The surface this nanobody covers on its target, a DHH family phosphoesterase from Citrobacter, spans a strand, the face of a neighbouring helix and the loops around them. It mixes nonpolar side chains with charged ones and exposed backbone. The structures and outcomes described here are all computed, and no affinity measurement backs them.

Target sequence: MIYVIGHLNPDSDAICTAMMTARWLTLRGQEAVAFRTGEANRETQFIFAQAGLPIPERLSVPLTDRDVWLVDFTEPVQGPDSLAQSNVVGIIDHHRLGGLITRLPPEVWVKPVGSSATLLWQLMTDAIRKQLSPAEATLLLG

Starting nanobody: DVQLQASGGGSVQAGGSLRLSCVASQNIFSSYLAGWYRQVPGSQRERVALIYYGFKYYAGSVEGRFTISRDNAKNSIYLQMNNLKPEDSAVYYCRAAFPDSYWGQGTQVTVSS

This is the structural model for those sequences.
């Protein structure tokens, strides 16, 4: 089970990318769930309402010894305190790299593009993209 | 302390249908990964169907024949199995992934030729 999270005080990029990264990983044959790490703003609420999907639940458990995929950040201070005791297995981000230390080599995708959601779209194969509804594609444009 | 109770298995002829049910002791199916797995003796459990929010996932061998669904009011998930084949014979387990994995005890499905 992979826990997919964005940074504390999340924006729409962090929450939308977390949800769609969990979907992407599950379509790849893994098992992944997304959580938000703070309140969803009105923009984020609007985007999920248009997609017909509920906003991911707030993370309520420690990440200690759990497999974690980070979206939209790599600075440890931007994440939950328990992140330091987690097993980071992947990263999707468009910001400068921070001081993150991992137990094992993670899968890392960091590019200077306008959003983490744009990078996720670029990583998807045509086969995976074809499985997305127009509403789900809206989350990636957010 | 989360308990999952799987039911609805049985014996059926090939081409028949069964509906599996899994009832949770708590409301755990609403927002987290849940689904059905199956195991034949001597093999690893294999993923059959998953549900996560509005997303549903199926093994290629059951796509078009099986349908997963959820009823949050009843703390339940279901697997509708149509056009059953002998190779679908297995013990079927339900699972909920929150915060750790919770498994049902399993229900036997036997499909005869």
């Amino acid at each position: 089970m992979i826990y997919v999270i964005g940074h504390l005080n999340p924006d729409s990029d962090a929450i939308c990318t977390a949800m769609m990264t969990a979907r992407w990983l599950t379509l790849r044959g893994q098992e992944a769930v997304a959580f938000r790490t703070g309140e969803a703003n009105r923009e984020t609420q609007f985007i999920f309402a248009q997609a017909g999907l509920p906003i991911p639940e707030r993370l309520s458990v420690p990440l200690t010894d759990r497999d974690v995929w980070l979206v939209d950040f790599t600075e440890p201070v931007q994440g939950p305190d328990s992140l330091a005791q987690s097993n980071v297995v992947g990263i999707i981000d468009h910001h400068r790299l921070g001081g993150l230390i991992t137990r094992l080599p993670p899968e890392v995708w960091v590019k200077p593009v306008g959003s983490s959601a744009t990078l996720l779209w670029q990583l998807m194969t045509d086969a995976i993209r074809k499985q997305l509804s127009p509403a789900e594609a809206t989350l990636l444009l957010g | 302390d989360v308990q999952l109770q799987a039911s609805g298995g049985g014996s059926v002829q090939a081409g028949g249908s069964l509906r599996l049910s899994c009832v949770a002791s708590q409301n755990i199916f609403s927002s987290y990964l849940a689904g059905w797995y199956r195991q034949v003796p001597g093999s690893q459990r294999e993923r059959v169907a998953l549900i996560y929010y509005g997303f549903k996932y199926y093994a290629g061998s059951v796509e078009g024949r099986f349908t997963i669904s959820r009823d949050n009011a009843k703390n339940s998930i279901y697997l509708q199995m149509n056009n059953l084949k002998p190779e679908d014979s297995a013990v079927y387990y339900c699972r909920a992934a929150f915060p750790d994995s919770y498994w049902g005890q399993g229900t036997q499905v036997t499909v005869s030729s």

Residues are numbered sequentially along each chain, not by an antibody scheme, and every mutation is in the binder.

In the starting model, the binder's CDR1 residues S31, Y32 and L33 lie against target E31, F35 and E57. Its aromatic CDR2 residues Y52, Y53, F55 and Y57 cover the target's helix, from M19 to L27, and parts of the adjacent strand and loop. In CDR3, binder R95 and D100 form salt bridges with target E31 and R66, respectively. This design is the current lead as we begin.

What happens when A97→T puts a larger, hydroxyl-bearing side chain in CDR3?

Result: The mutant is disfavored by the calculation. Binder A97 only grazes target M1, and with threonine the nanobody cannot be placed reliably on the target. So light a contact does not explain the setback. Alanine stays.

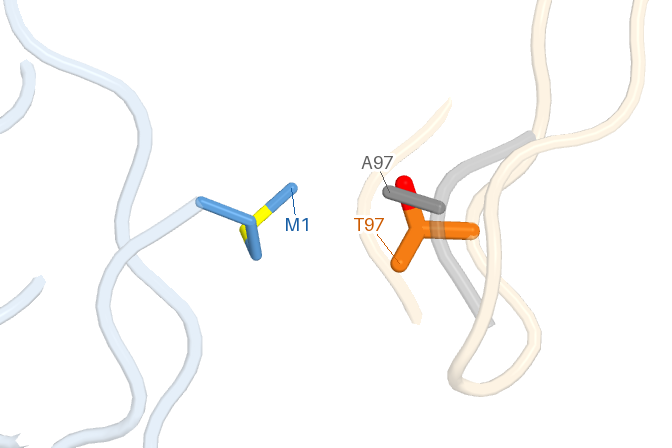
A97→T beside target M1, with the old side chain in gray, the new one in orange and the target in blue. Here and below, any dashes link polar atoms that lie close in one sampled model; some don't hold up in repeat predictions, and the text doesn't count them.

What does Y32→G, which removes an aromatic ring from CDR1, do to the design?

Result: It is expected to reduce affinity, so the current lead is unchanged. Binder Y32 rests against target F35 and E57, whereas the mutant has no dependable binding position. Losing that surface, or loosening the loop with glycine, may be costly in this background.

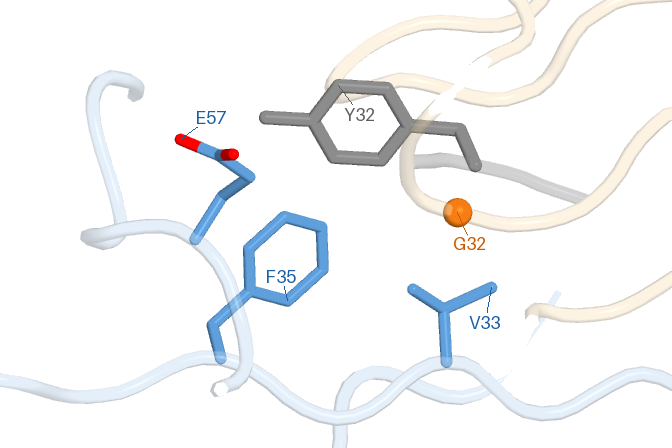
Y32→G with target V33, F35 and E57.

How does the design respond to Y52→V, a small branched side chain in CDR2?

Result: The modelled interface improves greatly, and this mutant becomes the current lead. Binder Y52 contacts target M19 and V33 and hydrogen-bonds to the A34 backbone; valine keeps only the V33 contact. Elsewhere, however, binder Y53 now meets target V33, binder L50 meets target E31, and binder R47 bonds to the backbone of target T26. The smaller residue probably lets its neighbours settle closer.

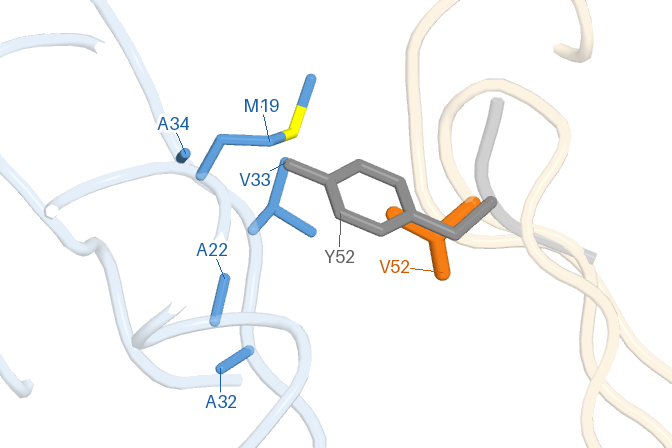
Y52→V among target M19, A22, A32, V33 and A34.

What follows from L50→G, which removes a nearby CDR2 side chain?

Result: A large drop in affinity is predicted, and leucine is retained. Binder L50 lies against target E31, and without it the arrangement of the complex is uncertain. Leucine may shelter the glutamate's nonpolar stem or support the shape of CDR2.

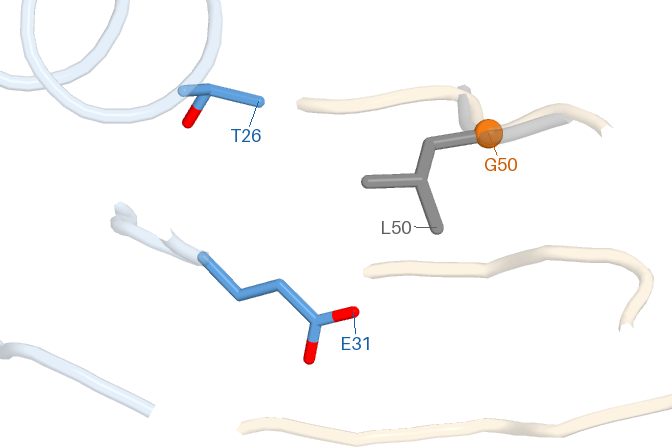
L50→G overlaid on the earlier design's pose, with target T26 and E31.

How does Y32→Q fare, with a flexible amide replacing the CDR1 ring?

Result: The calculation disfavors it, and tyrosine remains. In the current lead, binder Y32 only brushes target F35 and E57, and glutamine engages them more fully. Binder A97 also gains contact with target M1, and binder P99 with target Y3 and F35. However, binder R47 loses target G29 and binder V52 loses target V33, losses that may outweigh the gains.

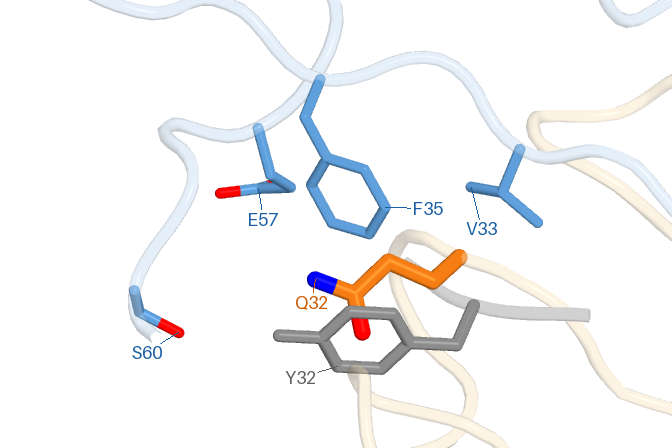
Y32→Q with target V33, F35, E57 and S60.

What is the effect of Y53→R, which brings a positive charge into CDR2?

Result: The modelled interface deteriorates sharply, and the mutation is dropped. Binder Y53 nestles among target M19, V33, P54 and P56 while hydrogen-bonding to the backbone of A34 and E57. The arginine mutant yields no trustworthy complex, perhaps because a flexible, charged chain suits this largely nonpolar site poorly.

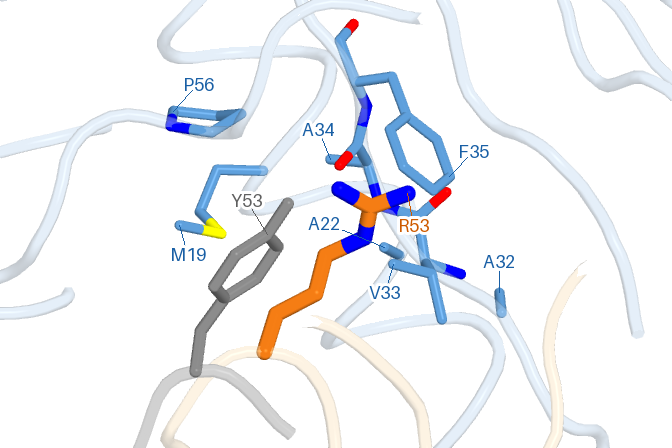
Y53→R overlaid on the earlier design's pose, with target residues including M19, V33, A34 and P56.

What happens when G54→T adds a side chain at the next CDR2 position?

Result: This mutation is expected to enhance affinity, and it joins Y52→V in the current lead. Binder G54 has no consistent contact with the target, but threonine leans against target P54. Its methyl group plausibly supplies a small nonpolar surface for the proline ring.

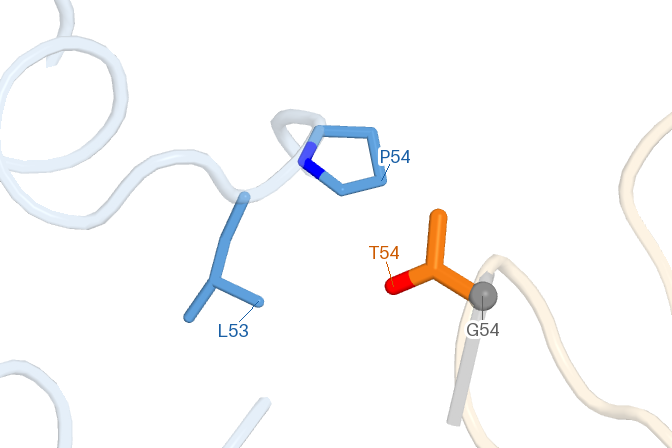
G54→T beside target L53 and P54.

What comes of R95→N, a shorter, neutral residue in CDR3?

Result: The mutant is strongly disfavored by the calculation, so arginine stays. Binder R95 forms a salt bridge with target E31, and with asparagine the binding mode becomes unclear. Asparagine has neither the charge nor the reach of arginine, which likely accounts for the loss.

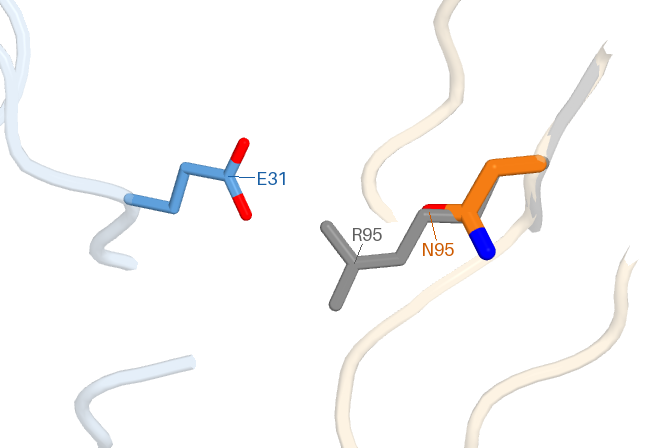
R95→N overlaid on the earlier design's pose, with target E31.

How does A97→T behave now that the current lead carries V52 and T54?

Result: Predicted affinity is essentially unchanged, and the mutation is not carried forward. Threonine makes fuller contact with target M1 than alanine does, but binder S31 loses its hydrogen bond to target E57. These effects may cancel. The same mutation is disfavored in the starting design, so its effect depends on the background.

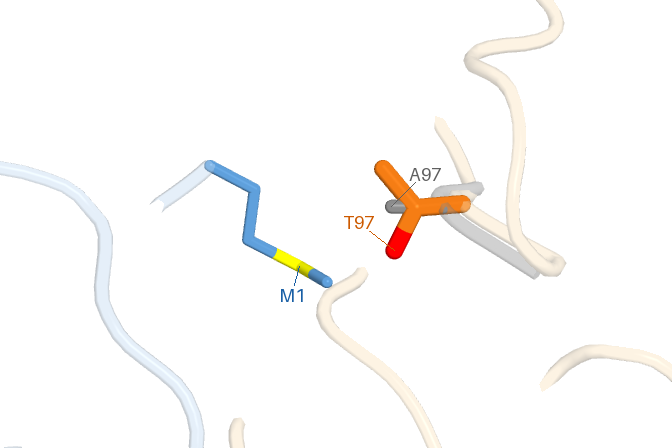
A97→T next to target M1.

What does Y53→N, a short polar side chain in CDR2, do?

Result: It is expected to reduce affinity greatly and is set aside. Binder Y53 touches target M19, V33, P54, P56 and E57, while the mutant cannot be positioned with any certainty. Asparagine can form hydrogen bonds, but it is probably too short to fill this site and reach the same backbone groups.

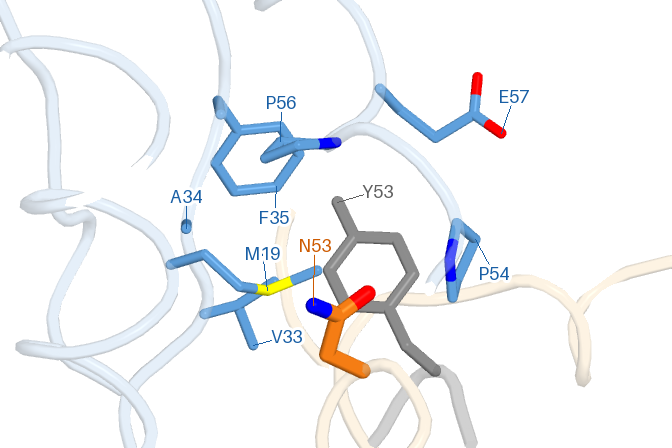
Y53→N overlaid on the earlier design's pose, with target residues including M19, V33, P54 and E57.

What if Y57→L exchanges another CDR2 ring for an aliphatic side chain?

Result: The modelled interface deteriorates severely, leaving the current lead as it is. Binder Y57 hydrogen-bonds to target R23 and lies across T26 and L27 on the same helix. No reliable placement emerges with leucine, suggesting that nonpolar bulk alone cannot replace a flat ring bearing a hydroxyl.

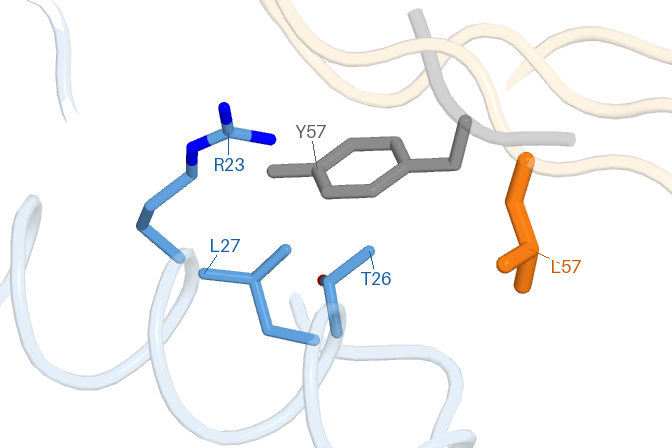
Y57→L with target R23, T26 and L27.

And how does Y57→P fare at the same position?

Result: The calculation heavily disfavors it, and tyrosine is kept. The mutant's position on the target is unresolved. Proline lacks the aromatic ring and hydroxyl that face target R23, T26 and L27, and its constrained backbone may also distort CDR2.

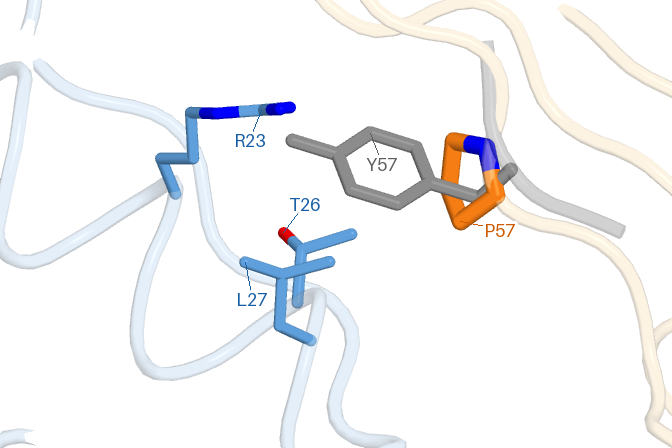
Y57→P with target R23, T26 and L27.

What happens when Y53→A trims that CDR2 side chain to a methyl group?

Result: Affinity is expected to fall steeply, and the mutation is discarded. No dependable complex is found. Alanine presumably leaves empty the space that tyrosine occupies among target M19, V33, P54 and P56, so being nonpolar does not seem sufficient here.

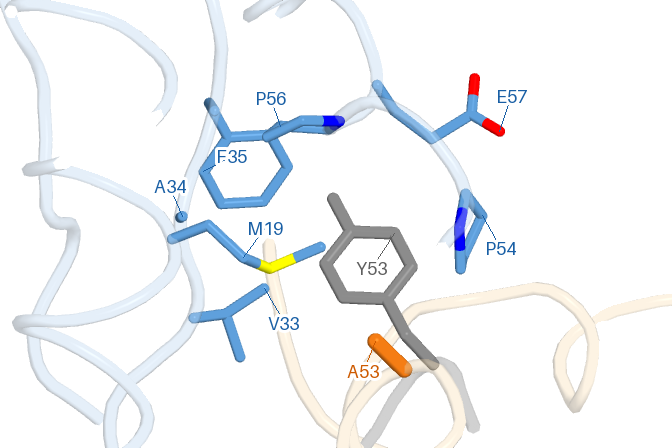
Y53→A overlaid on the earlier design's pose, with target residues including M19, V33, P54 and P56.

How does the design take V52→D, an acidic CDR2 residue of similar size?

Result: The modelled interface deteriorates greatly, so valine remains. Binder V52 sits against target V33, and the aspartate mutant has no well-defined placement. Burying a carboxylate beside a nonpolar group is likely costly. Taken with the earlier tyrosine, this suggests that the position prefers something both compact and hydrophobic.

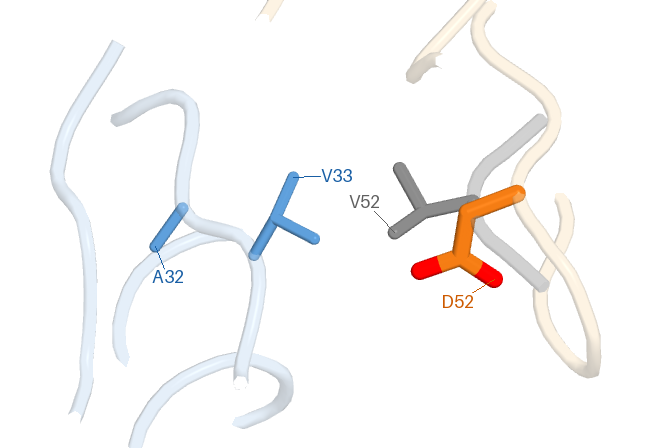
V52→D overlaid on the earlier design's pose, with target A32 and V33.

What does Y32→G do in CDR1 with binder V52 and T54 in place?

Result: It is favored by the calculation and enters the current lead. Tyrosine's contacts with target F35 and E57 disappear, and glycine merely skims target V33. Binder S31 also stops resting against target E57, and binder L33 loses target M1. These losses do not explain the improvement, although glycine may let CDR1 adjust to the altered CDR2. A mutation disfavored in one background can thus be favored in another.

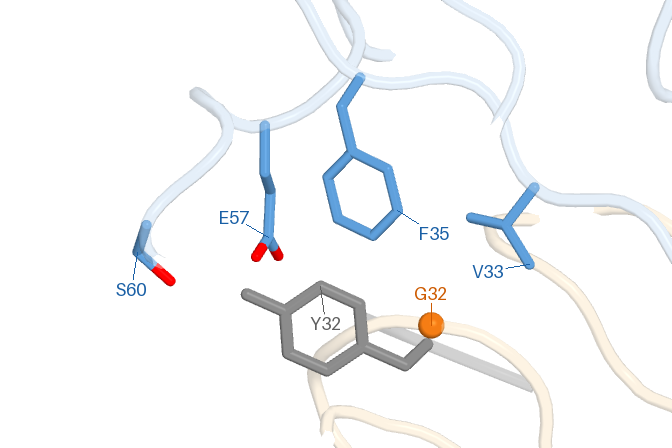
Y32→G with target V33, F35, E57 and S60.

What is the effect of P99→A, which lifts a backbone constraint in CDR3?

Result: The calculation has no real preference, and proline stays. The backbone of binder P99 hydrogen-bonds to target Y3 and R66. Alanine keeps the bond to R66, while the backbone of binder F98 takes over the bond to Y3. Contacts of binder L33, R47 and F98 with target V33, G29 and M1, respectively, are lost. The preserved backbone bonding may be why the change is tolerated.

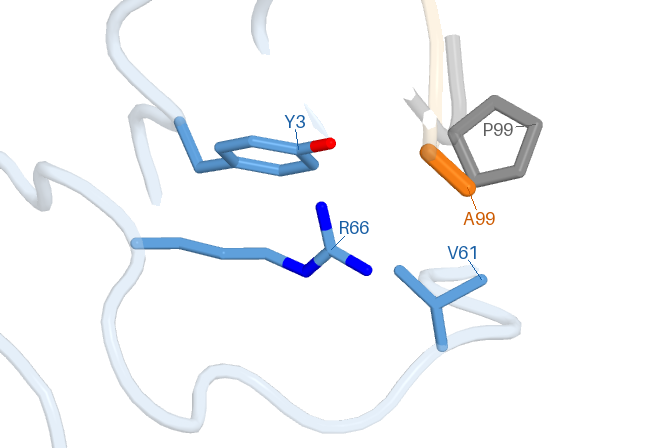
P99→A with target Y3, V61 and R66.

How does Y53→R fare in CDR2 when the binder also carries G32 and T54?

Result: It is expected to reduce affinity substantially, and tyrosine is retained. Arginine keeps the hydrogen bond to the backbone of target A34 and still touches E57. It gives up the bond to the E57 backbone and the contacts with target M19, V33, P54 and P56. Binder L33 and V52 also lose target V33, and binder R47 loses its salt bridge with target E31. The ring therefore appears to help seat its neighbours as well as fill its own site.

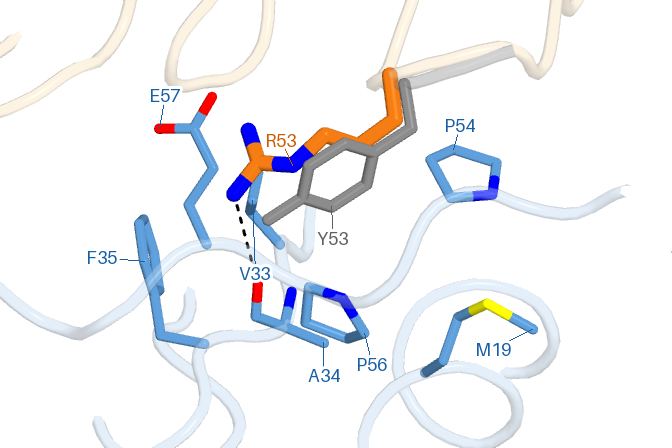
Y53→R with target residues including M19, V33, A34, P54 and E57.

The best design overall combines Y32→G, Y52→V and G54→T. The calculation strongly favors it over the starting nanobody, and its interface is predicted with confidence.

Final nanobody: DVQLQASGGGSVQAGGSLRLSCVASQNIFSSGLAGWYRQVPGSQRERVALIVYTFKYYAGSVEGRFTISRDNAKNSIYLQMNNLKPEDSAVYYCRAAFPDSYWGQGTQVTVSS

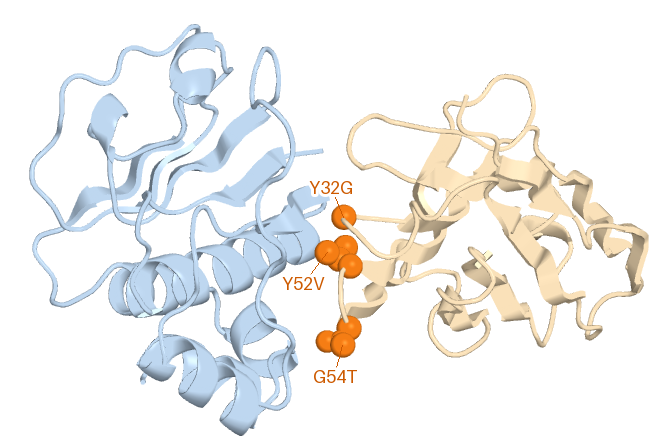
The whole final complex, with the target in pale blue, the binder in pale orange and the side chains that differ from the start as orange spheres.

Against this target, the predictions favor an interface built around CDR2. Binder position 53 calls for tyrosine, which fills the site lined by target M19, V33, P54 and P56 and bonds to nearby backbone. Binder position 57 likewise favors tyrosine, facing target R23, T26 and L27. Around these, the binder does best with a compact, nonpolar valine at 52 against target V33 and a threonine at 54 against target P54.

Target E31 is the main polar anchor, and the predictions favor keeping binder R95 to pair with its charge and binder L50 close by. The binder's framework residues Y37 and R47 also engage this glutamate, binder F55 covers target M19, R23, L53 and E136, and binder D100 pairs with target R66, although no mutant tests these roles. Binder positions 32, 97 and 99 are more negotiable: once CDR2 carries V52 and T54, glycine is favored at 32, and the changes tried at 97 and 99 make little difference.

The predictions argue against replacing the binder's tyrosines at 53 and 57 with the non-aromatic residues tried, putting a bulky ring or a negative charge at 52, stripping the side chain from 50, or giving up the long, positively charged side chain at 95.